User: The target is a STAS domain-containing protein from Planctomycetaceae.

Target sequence: MVENLEIFEVEVSAPNLVVVPQGSTLQFLYSNVQTESNKVLRLFDAPEIKNVIIDLSKVDYLDSIIIGSIIRLLQRARQTGGQAVFCNACENMQNILKCIKVGSLWPLFETREEAIAAINAN

Starting nanobody sequence: QLQLVESGGGLVQAGGSMRLSCAASGSISDYLMGWHRQAPGKQRELVAAIIDEFTFYDDSVKGRFTISRDNTKNTVYLQMNSLKVEDTAVYYCARGGPGGGRGYPYWGQGTQVTVSS

Here is the predicted structure of the unmutated complex.
Amino acid sequence: MVENLEIFEVEVSAPNLVVVPQGSTLQFLYSNVQTESNKVLRLFDAPEIKNVIIDLSKVDYLDSIIIGSIIRLLQRARQTGGQAVFCNACENMQNILKCIKVGSLWPLFETREEAIAAINAN
Amino acid sequence: QLQLVESGGGLVQAGGSMRLSCAASGSISDYLMGWHRQAPGKQRELVAAIIDEFTFYDDSVKGRFTISRDNTKNTVYLQMNSLKVEDTAVYYCARGGPGGGRGYPYWGQGTQVTVSS
């Protein structure tokens, strides 16, 4: 049990889930990353949650452990028929997403507002 | 078979408060728990849900209703404040399935809430 989420800040506004990564595993224990990501994944047990927006506004780098957790969230939303997108990536994060070819799989918007608008239009 | 039993419903004046309880015959600790309601002639709709420390609310009840739970008593609560006539409905407690499954396979019998003007 994690009393508060340190690695991911989560904002719930059904049907949208906004997840804000706070940093990389060097700042956190590896077991806490898995525990927090599993807690966030369980939000999709609620049928009221459909879409996930990954807001990268707090980070300029993410390691493969955190990126892997984020991919699990994006895949879970898509598997349930919802939409999954990124927003607010700085230049470094955009380059990282390109290098690992994640950007071709999920859209990236400049702002959270644009991401929400795009989800609402579909 | 898991049993969910709602209680605490009844008649209340508009503007008043009421607390619903849902006693479960088994553990609720690791499960999505929810309150739904169904008004006459309408489809059942979510009111509030809770999983771990996360809570969800329908927009029509935000700021007025609070879902909570006591895992040691296997009980879920719905505190309803500032009640309106539109809140009149049968309120159902529901529990989710094992992790990774969506929705609510387990339902209680419901408790009537009637808000009079």

Reply: All structures and effects here come from comparing computed predictions, not from measurements.

User: Is the binder with Y31H predicted to be weaker or stronger?

Reply: Stronger, by prediction, so Y31H enters the parent sequence. Tyrosine and histidine at this CDR1 position both only graze target R42, and binder F56 loses its packing against target I49. The contacts don't explain the gain.

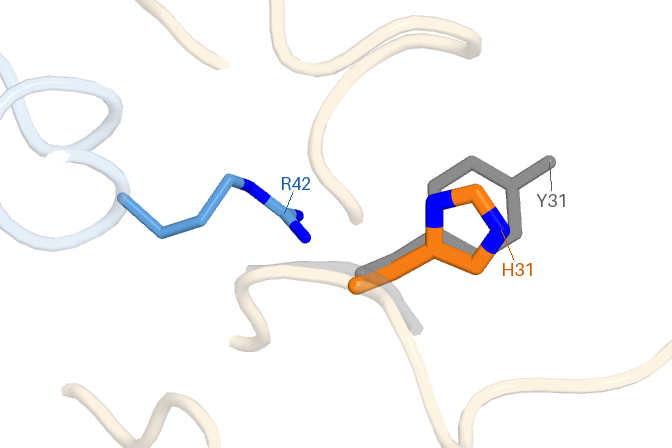
Y31H near target R42, with the old side chain gray, the new one orange and target residues blue. Each close-up shows one of several predicted models, with close polar atoms joined by dashes; the text goes by what most predictions agree on, which may be fewer bonds.

User: Is G101E likely to make the binder stickier?

Reply: Yes, it is predicted to be stickier, and the change is kept. This CDR3 residue just brushes target D45 before and after. Elsewhere, binder F54 gains packing on target V40, binder F56 regains target I49, and the binder's G100 backbone hydrogen-bonds to target R76, so the benefit may be indirect.

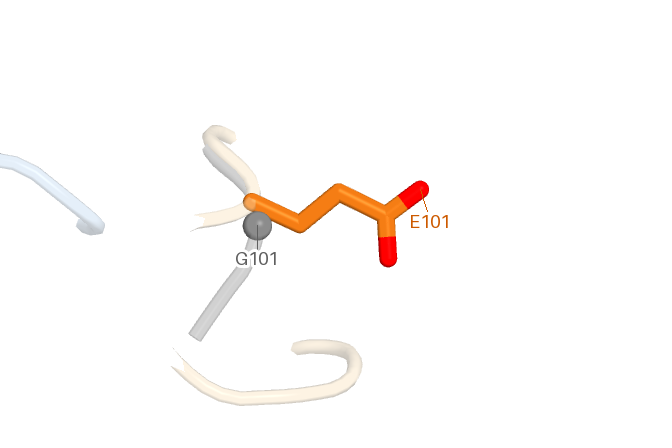
G101E, with no target residue near enough to draw.

User: Would R102Y compromise or tighten the modelled hold?

Reply: It is expected to compromise it severely, so the parent sequence stays. In CDR3, R102 hydrogen-bonds to the backbone of target F44, P47 and I49 and lies against target P47 and T80. The mutant cannot be placed reliably. Tyrosine probably cannot replace a guanidinium group that donates hydrogen bonds in several directions.

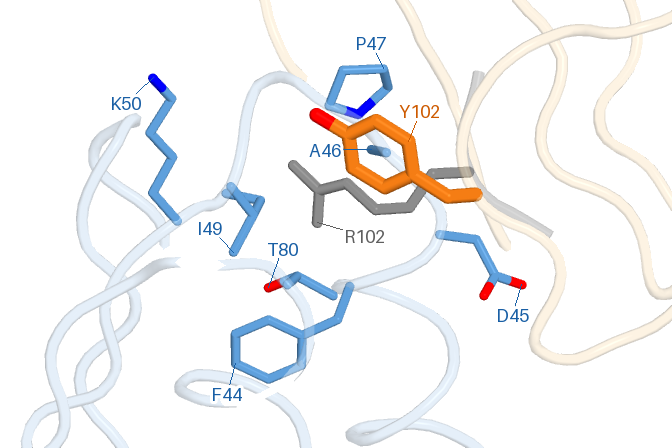
R102Y with target F44, P47, I49 and T80.

User: What is your verdict on F54L/F56R?

Reply: Very unfavourable: predicted binding falls sharply, and the pair is dropped. In CDR2, F54 rests against target E3, L5, V10, K39, V40 and L43, while F56 covers target V12, L43, A46 and I49. No dependable complex emerges for the mutant. A smaller side chain and a charged one plausibly fit this largely hydrophobic surface poorly, though their effects aren't separated here.

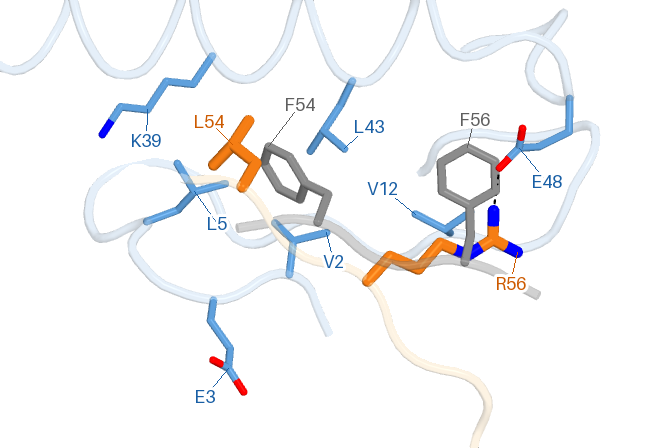
F54L/F56R with target L5, V12, K39 and L43.

User: Weaker or stronger in the prediction: R102K?

Reply: Far weaker, as modelled, so arginine stays. The mutant has no trustworthy placement to preserve the bonds to the backbone of target F44, P47 and I49. Lysine keeps the positive charge, which suggests that this site depends on arginine's reach and flat, branched tip.

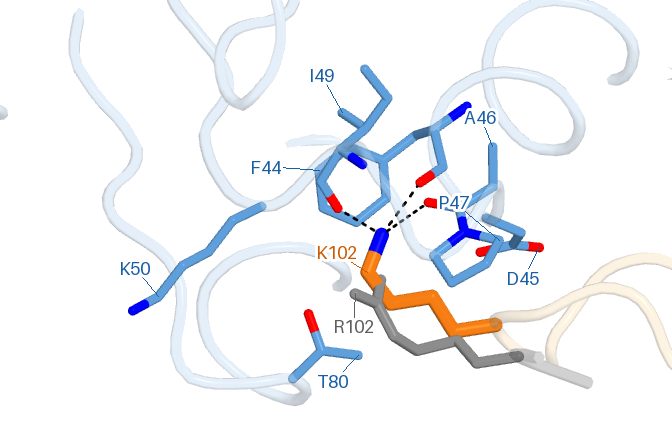
R102K with target F44, P47, I49 and T80.

User: Should we expect a stickier binder from F54P/T55K?

Reply: No, it is predicted to be much less sticky, and neither change is kept. In the parent sequence, F54 sits on the patch around target V10 and L43, and T55 makes a backbone hydrogen bond to target E3. The mutant's position is uncertain. Proline removes the aromatic ring and may distort CDR2, but the lysine could also contribute.

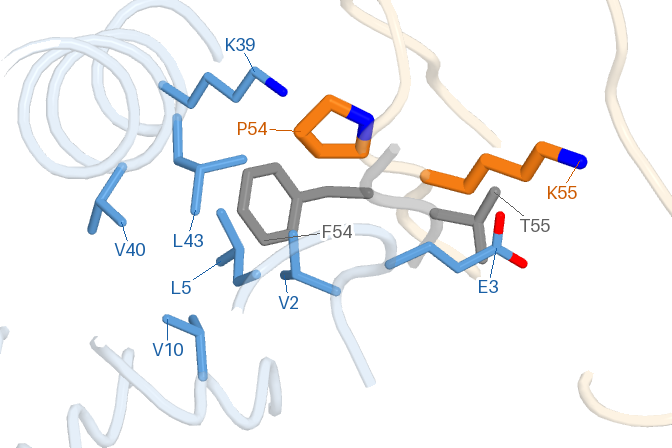
F54P/T55K with target E3, L5, V10 and L43.

User: Would R102E/G103P loosen or tighten the predicted hold?

Reply: It is expected to loosen it greatly, so the pair is discarded. Next to R102, binder G103 normally bonds backbone to backbone with target D45, and the mutant finds no convincing fit. Glutamate cannot donate arginine's hydrogen bonds and proline lacks a backbone NH, so either change could be responsible.

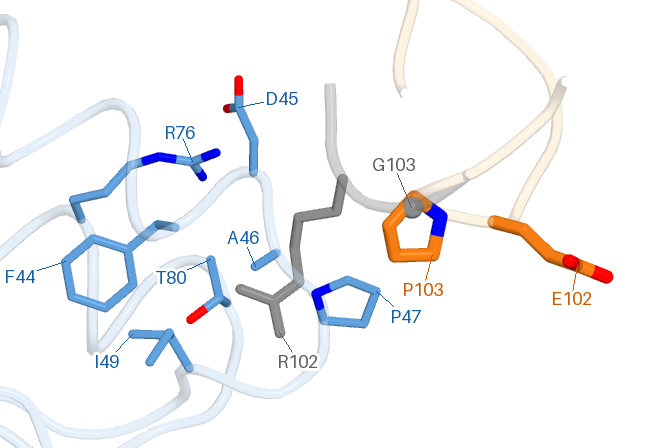
R102E/G103P laid onto the parent's pose, with target F44, D45, P47 and I49.

User: How would you judge G100H/G103Q?

Reply: Neutral: computed binding is about flat, and the parent sequence stands. Binder G100's backbone bonds to target D45 and R76 give way to a histidine that packs and hydrogen-bonds with D45. Binder Q103 loses glycine's backbone bond, only skimming target D45 and P47. Meanwhile binder D52 gains a salt bridge to target R42, and binder Y104 packs and hydrogen-bonds with target E48. Gains and losses may cancel.

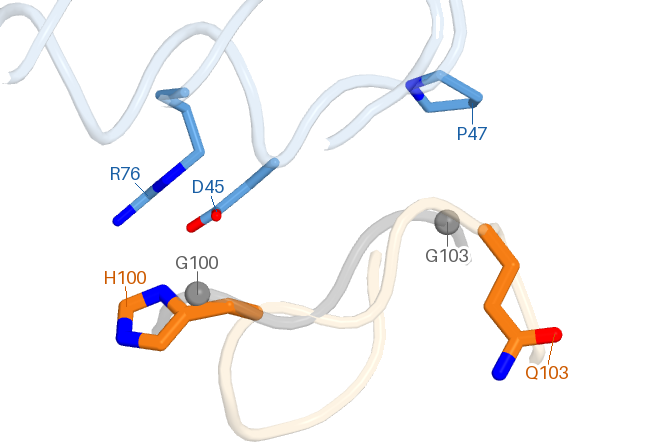
G100H/G103Q with target D45, P47 and R76.

User: Does D52E/E53R come out weaker or stronger?

Reply: Weaker in the prediction, so it is set aside. In CDR2, E52 packs against target K39, which aspartate hardly reaches. Binder R53 trades glutamate's salt bridge with K39 for one with target E6, plus a hydrogen bond to the target's F8 backbone. Binder F54 also loses target E3 and L5. The new contacts apparently don't repay the losses.

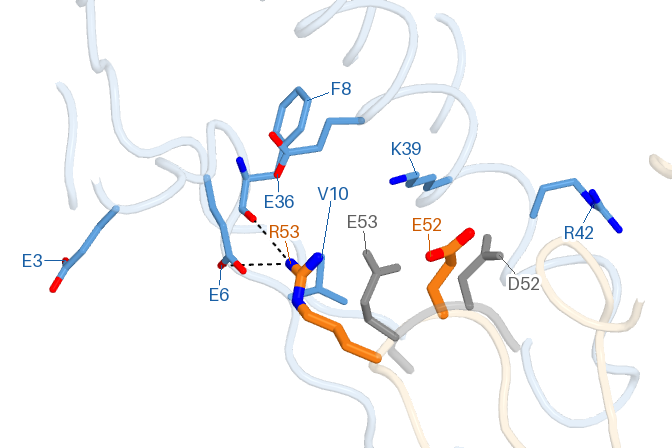
D52E/E53R with target E6, F8, K39 and R42.

User: Is G103F likely to add stickiness?

Reply: No, the binder is modelled as less sticky, and glycine remains. The backbone bond to target D45 disappears, and the binder docks differently, with F103 against target D63, S64, I67, I96 and I100. A bulky ring may be hard to accommodate in the original arrangement.

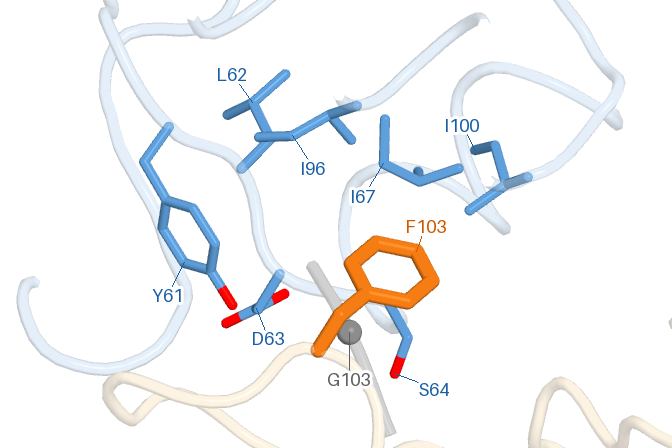
G103F with the old binder laid onto the new pose, near target D63, I67, I96 and I100.

User: Would P105A compromise or improve the modelled grip?

Reply: It is predicted to compromise it, so proline stays. Neither residue at this CDR3 position touches the target consistently, yet packing is lost between binder E53 and target K39, and between binder F54 and target V40. Direct contacts offer no explanation; proline may help shape the loop.

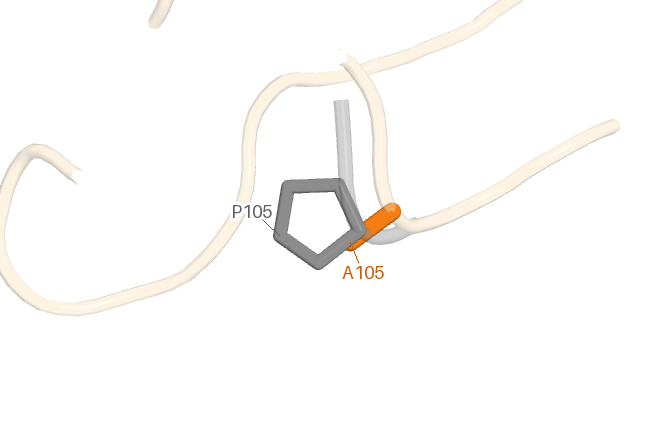
P105A, with no target residue close enough to show.

User: What verdict does G99P get?

Reply: Favourable: predicted binding goes up, and G99P joins the parent sequence. This CDR3 glycine scarcely meets target R42 and D45, whereas proline packs against R42. That contact, perhaps with a stiffer loop, seems to outweigh lost packing of binder E53 on target K39 and binder F54 on target E3 and V40.

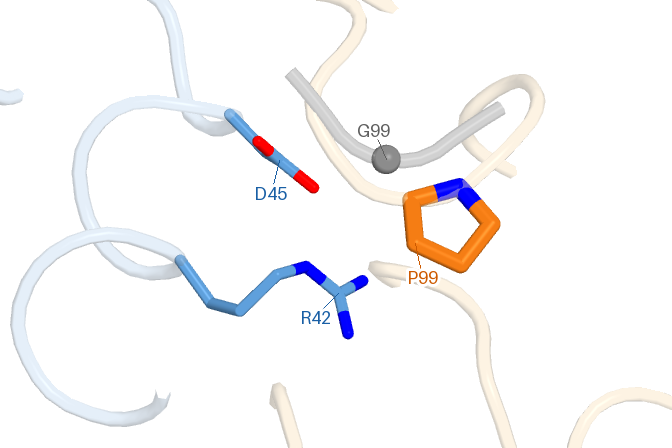
G99P with target R42 and D45.

User: Weaker or stronger, as modelled: T55L/G103V?

Reply: Much weaker by prediction, and neither change is carried forward. Binder T55 has no stable target contact in the current parent sequence, while G103 bonds to the backbone of target D45. The mutant yields no reliable complex. Branched valine may disturb that backbone geometry, though leucine's role isn't isolated.

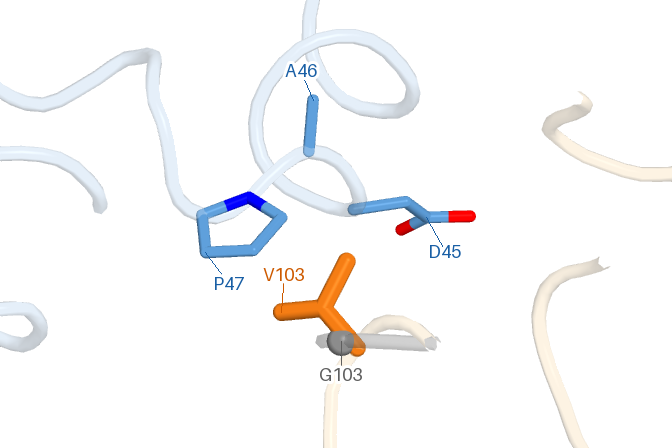
G103V laid onto the parent's pose, with target D45, A46 and P47.

User: Is F54R expected to make the binder stickier?

Reply: No, it is computed to be far less sticky, so phenylalanine stays. The ring contacts target L5, V10, K39 and L43. Arginine keeps only K39 of these and adds a hydrogen bond to the target's F8 backbone, while binder L32 loses target D45. The polar bond seems a poor exchange for covering hydrophobic side chains.

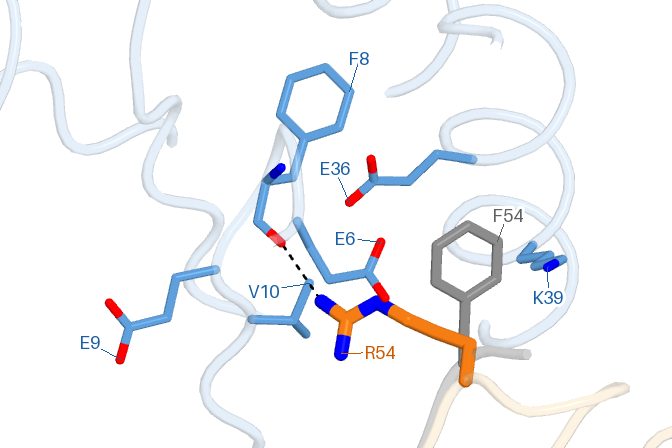
F54R with the old binder laid onto the new pose, near target F8, V10 and K39.

User: Would L32G/G103A tighten or loosen the predicted hold?

Reply: It is expected to loosen it sharply, and the pair is dropped. In CDR1, L32 leans on target D45 and A46, while glycine makes no lasting contact. Binder A103 loses the backbone bond to D45, and binder P99 comes off target R42. New contacts, including a salt bridge from binder D52 to R42, don't appear to compensate. Either change could drive the loss.

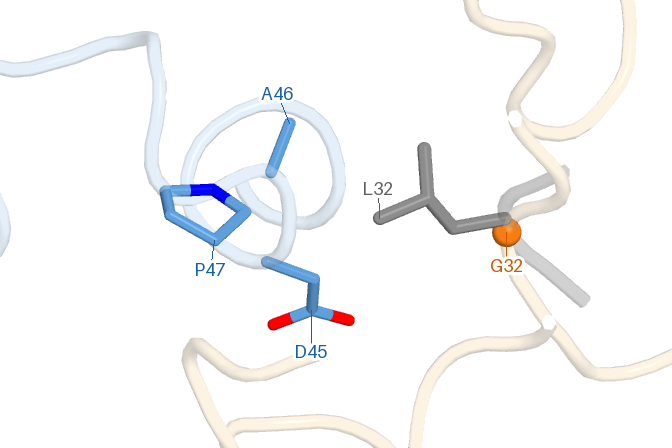
L32G with target D45, A46 and P47.

User: What is the verdict on L32P?

Reply: Strongly unfavourable: modelled binding drops a long way, so leucine remains. Proline still rests on target D45 and A46, but the surroundings rearrange. Binder I51, F56 and P99 lose target D45, A46 and R42 respectively, while binder I51, D52 and F54 gain target L43, R42 and V12. Proline may alter the backbone that supports the neighbouring loops.

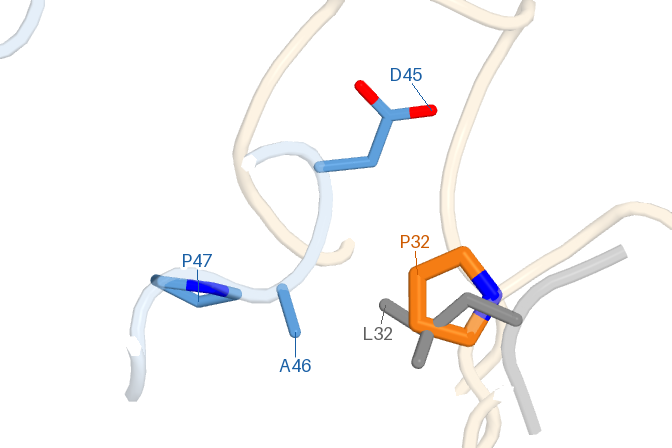
L32P with target D45, A46 and P47.

User: Is the binder with D52N/F56W predicted to be weaker or stronger?

Reply: Stronger, as computed, and both changes enter the parent sequence. Binder residue 52 stays marginal, with asparagine just brushing target K39. Binder W56 keeps phenylalanine's contacts with target V12, A46 and I49, adds L43 and E48, and hydrogen-bonds to E48. Binder Y104 also bonds to target E48, while binder I51 loses target D45. Tryptophan's larger ring and NH plausibly suit a hydrophobic patch with an acidic edge, but neither change is tested alone.

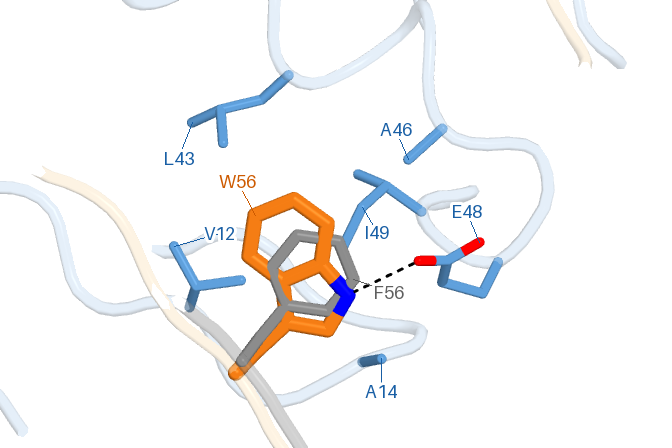
F56W with target V12, L43, A46, E48 and I49.

User: Which design is best overall, and what does this target want?

Reply: The best carries Y31H/D52N/F56W/G99P/G101E. It is predicted to bind far better than the start, with a confidently modelled interface.

Final sequence: QLQLVESGGGLVQAGGSMRLSCAASGSISDHLMGWHRQAPGKQRELVAAIINEFTWYDDSVKGRFTISRDNTKNTVYLQMNSLKVEDTAVYYCARGGPPGERGYPYWGQGTQVTVSS

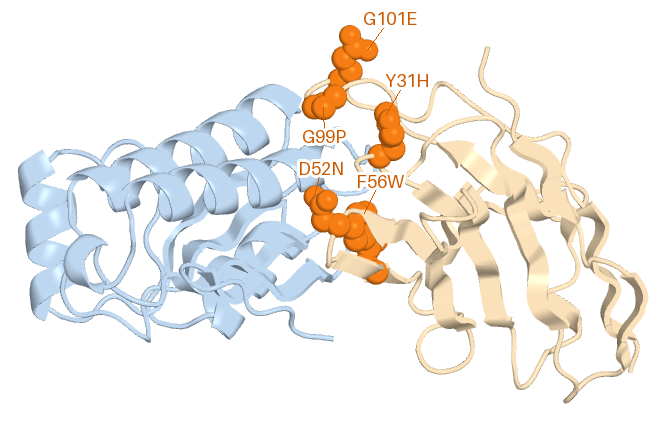
The final complex, with the target pale blue, the binder pale orange and side chains that differ from the start as orange spheres.

The predictions favour aromatic residues in the binder's CDR2: phenylalanine at 54 over target L5, V10 and L43, and tryptophan at 56, introduced alongside N52, over target V12, A46 and I49. In CDR3 they favour arginine at 102 for the target backbone between F44 and I49, proline at 99 against target R42, and glycines at 100 and 103 bonding to target D45, although G100H/G103Q is tolerated. They also favour binder L32 against target D45 and A46, and binder H31, E101 and P105, which make little direct contact.

They disfavour replacing binder R102, even with lysine, losing the CDR2 rings, or putting proline at 32 or phenylalanine at 103. Mutants that gain a salt bridge or hydrogen bond while giving up packing at binder 32 or 54 generally fare no better in the predictions, and often worse.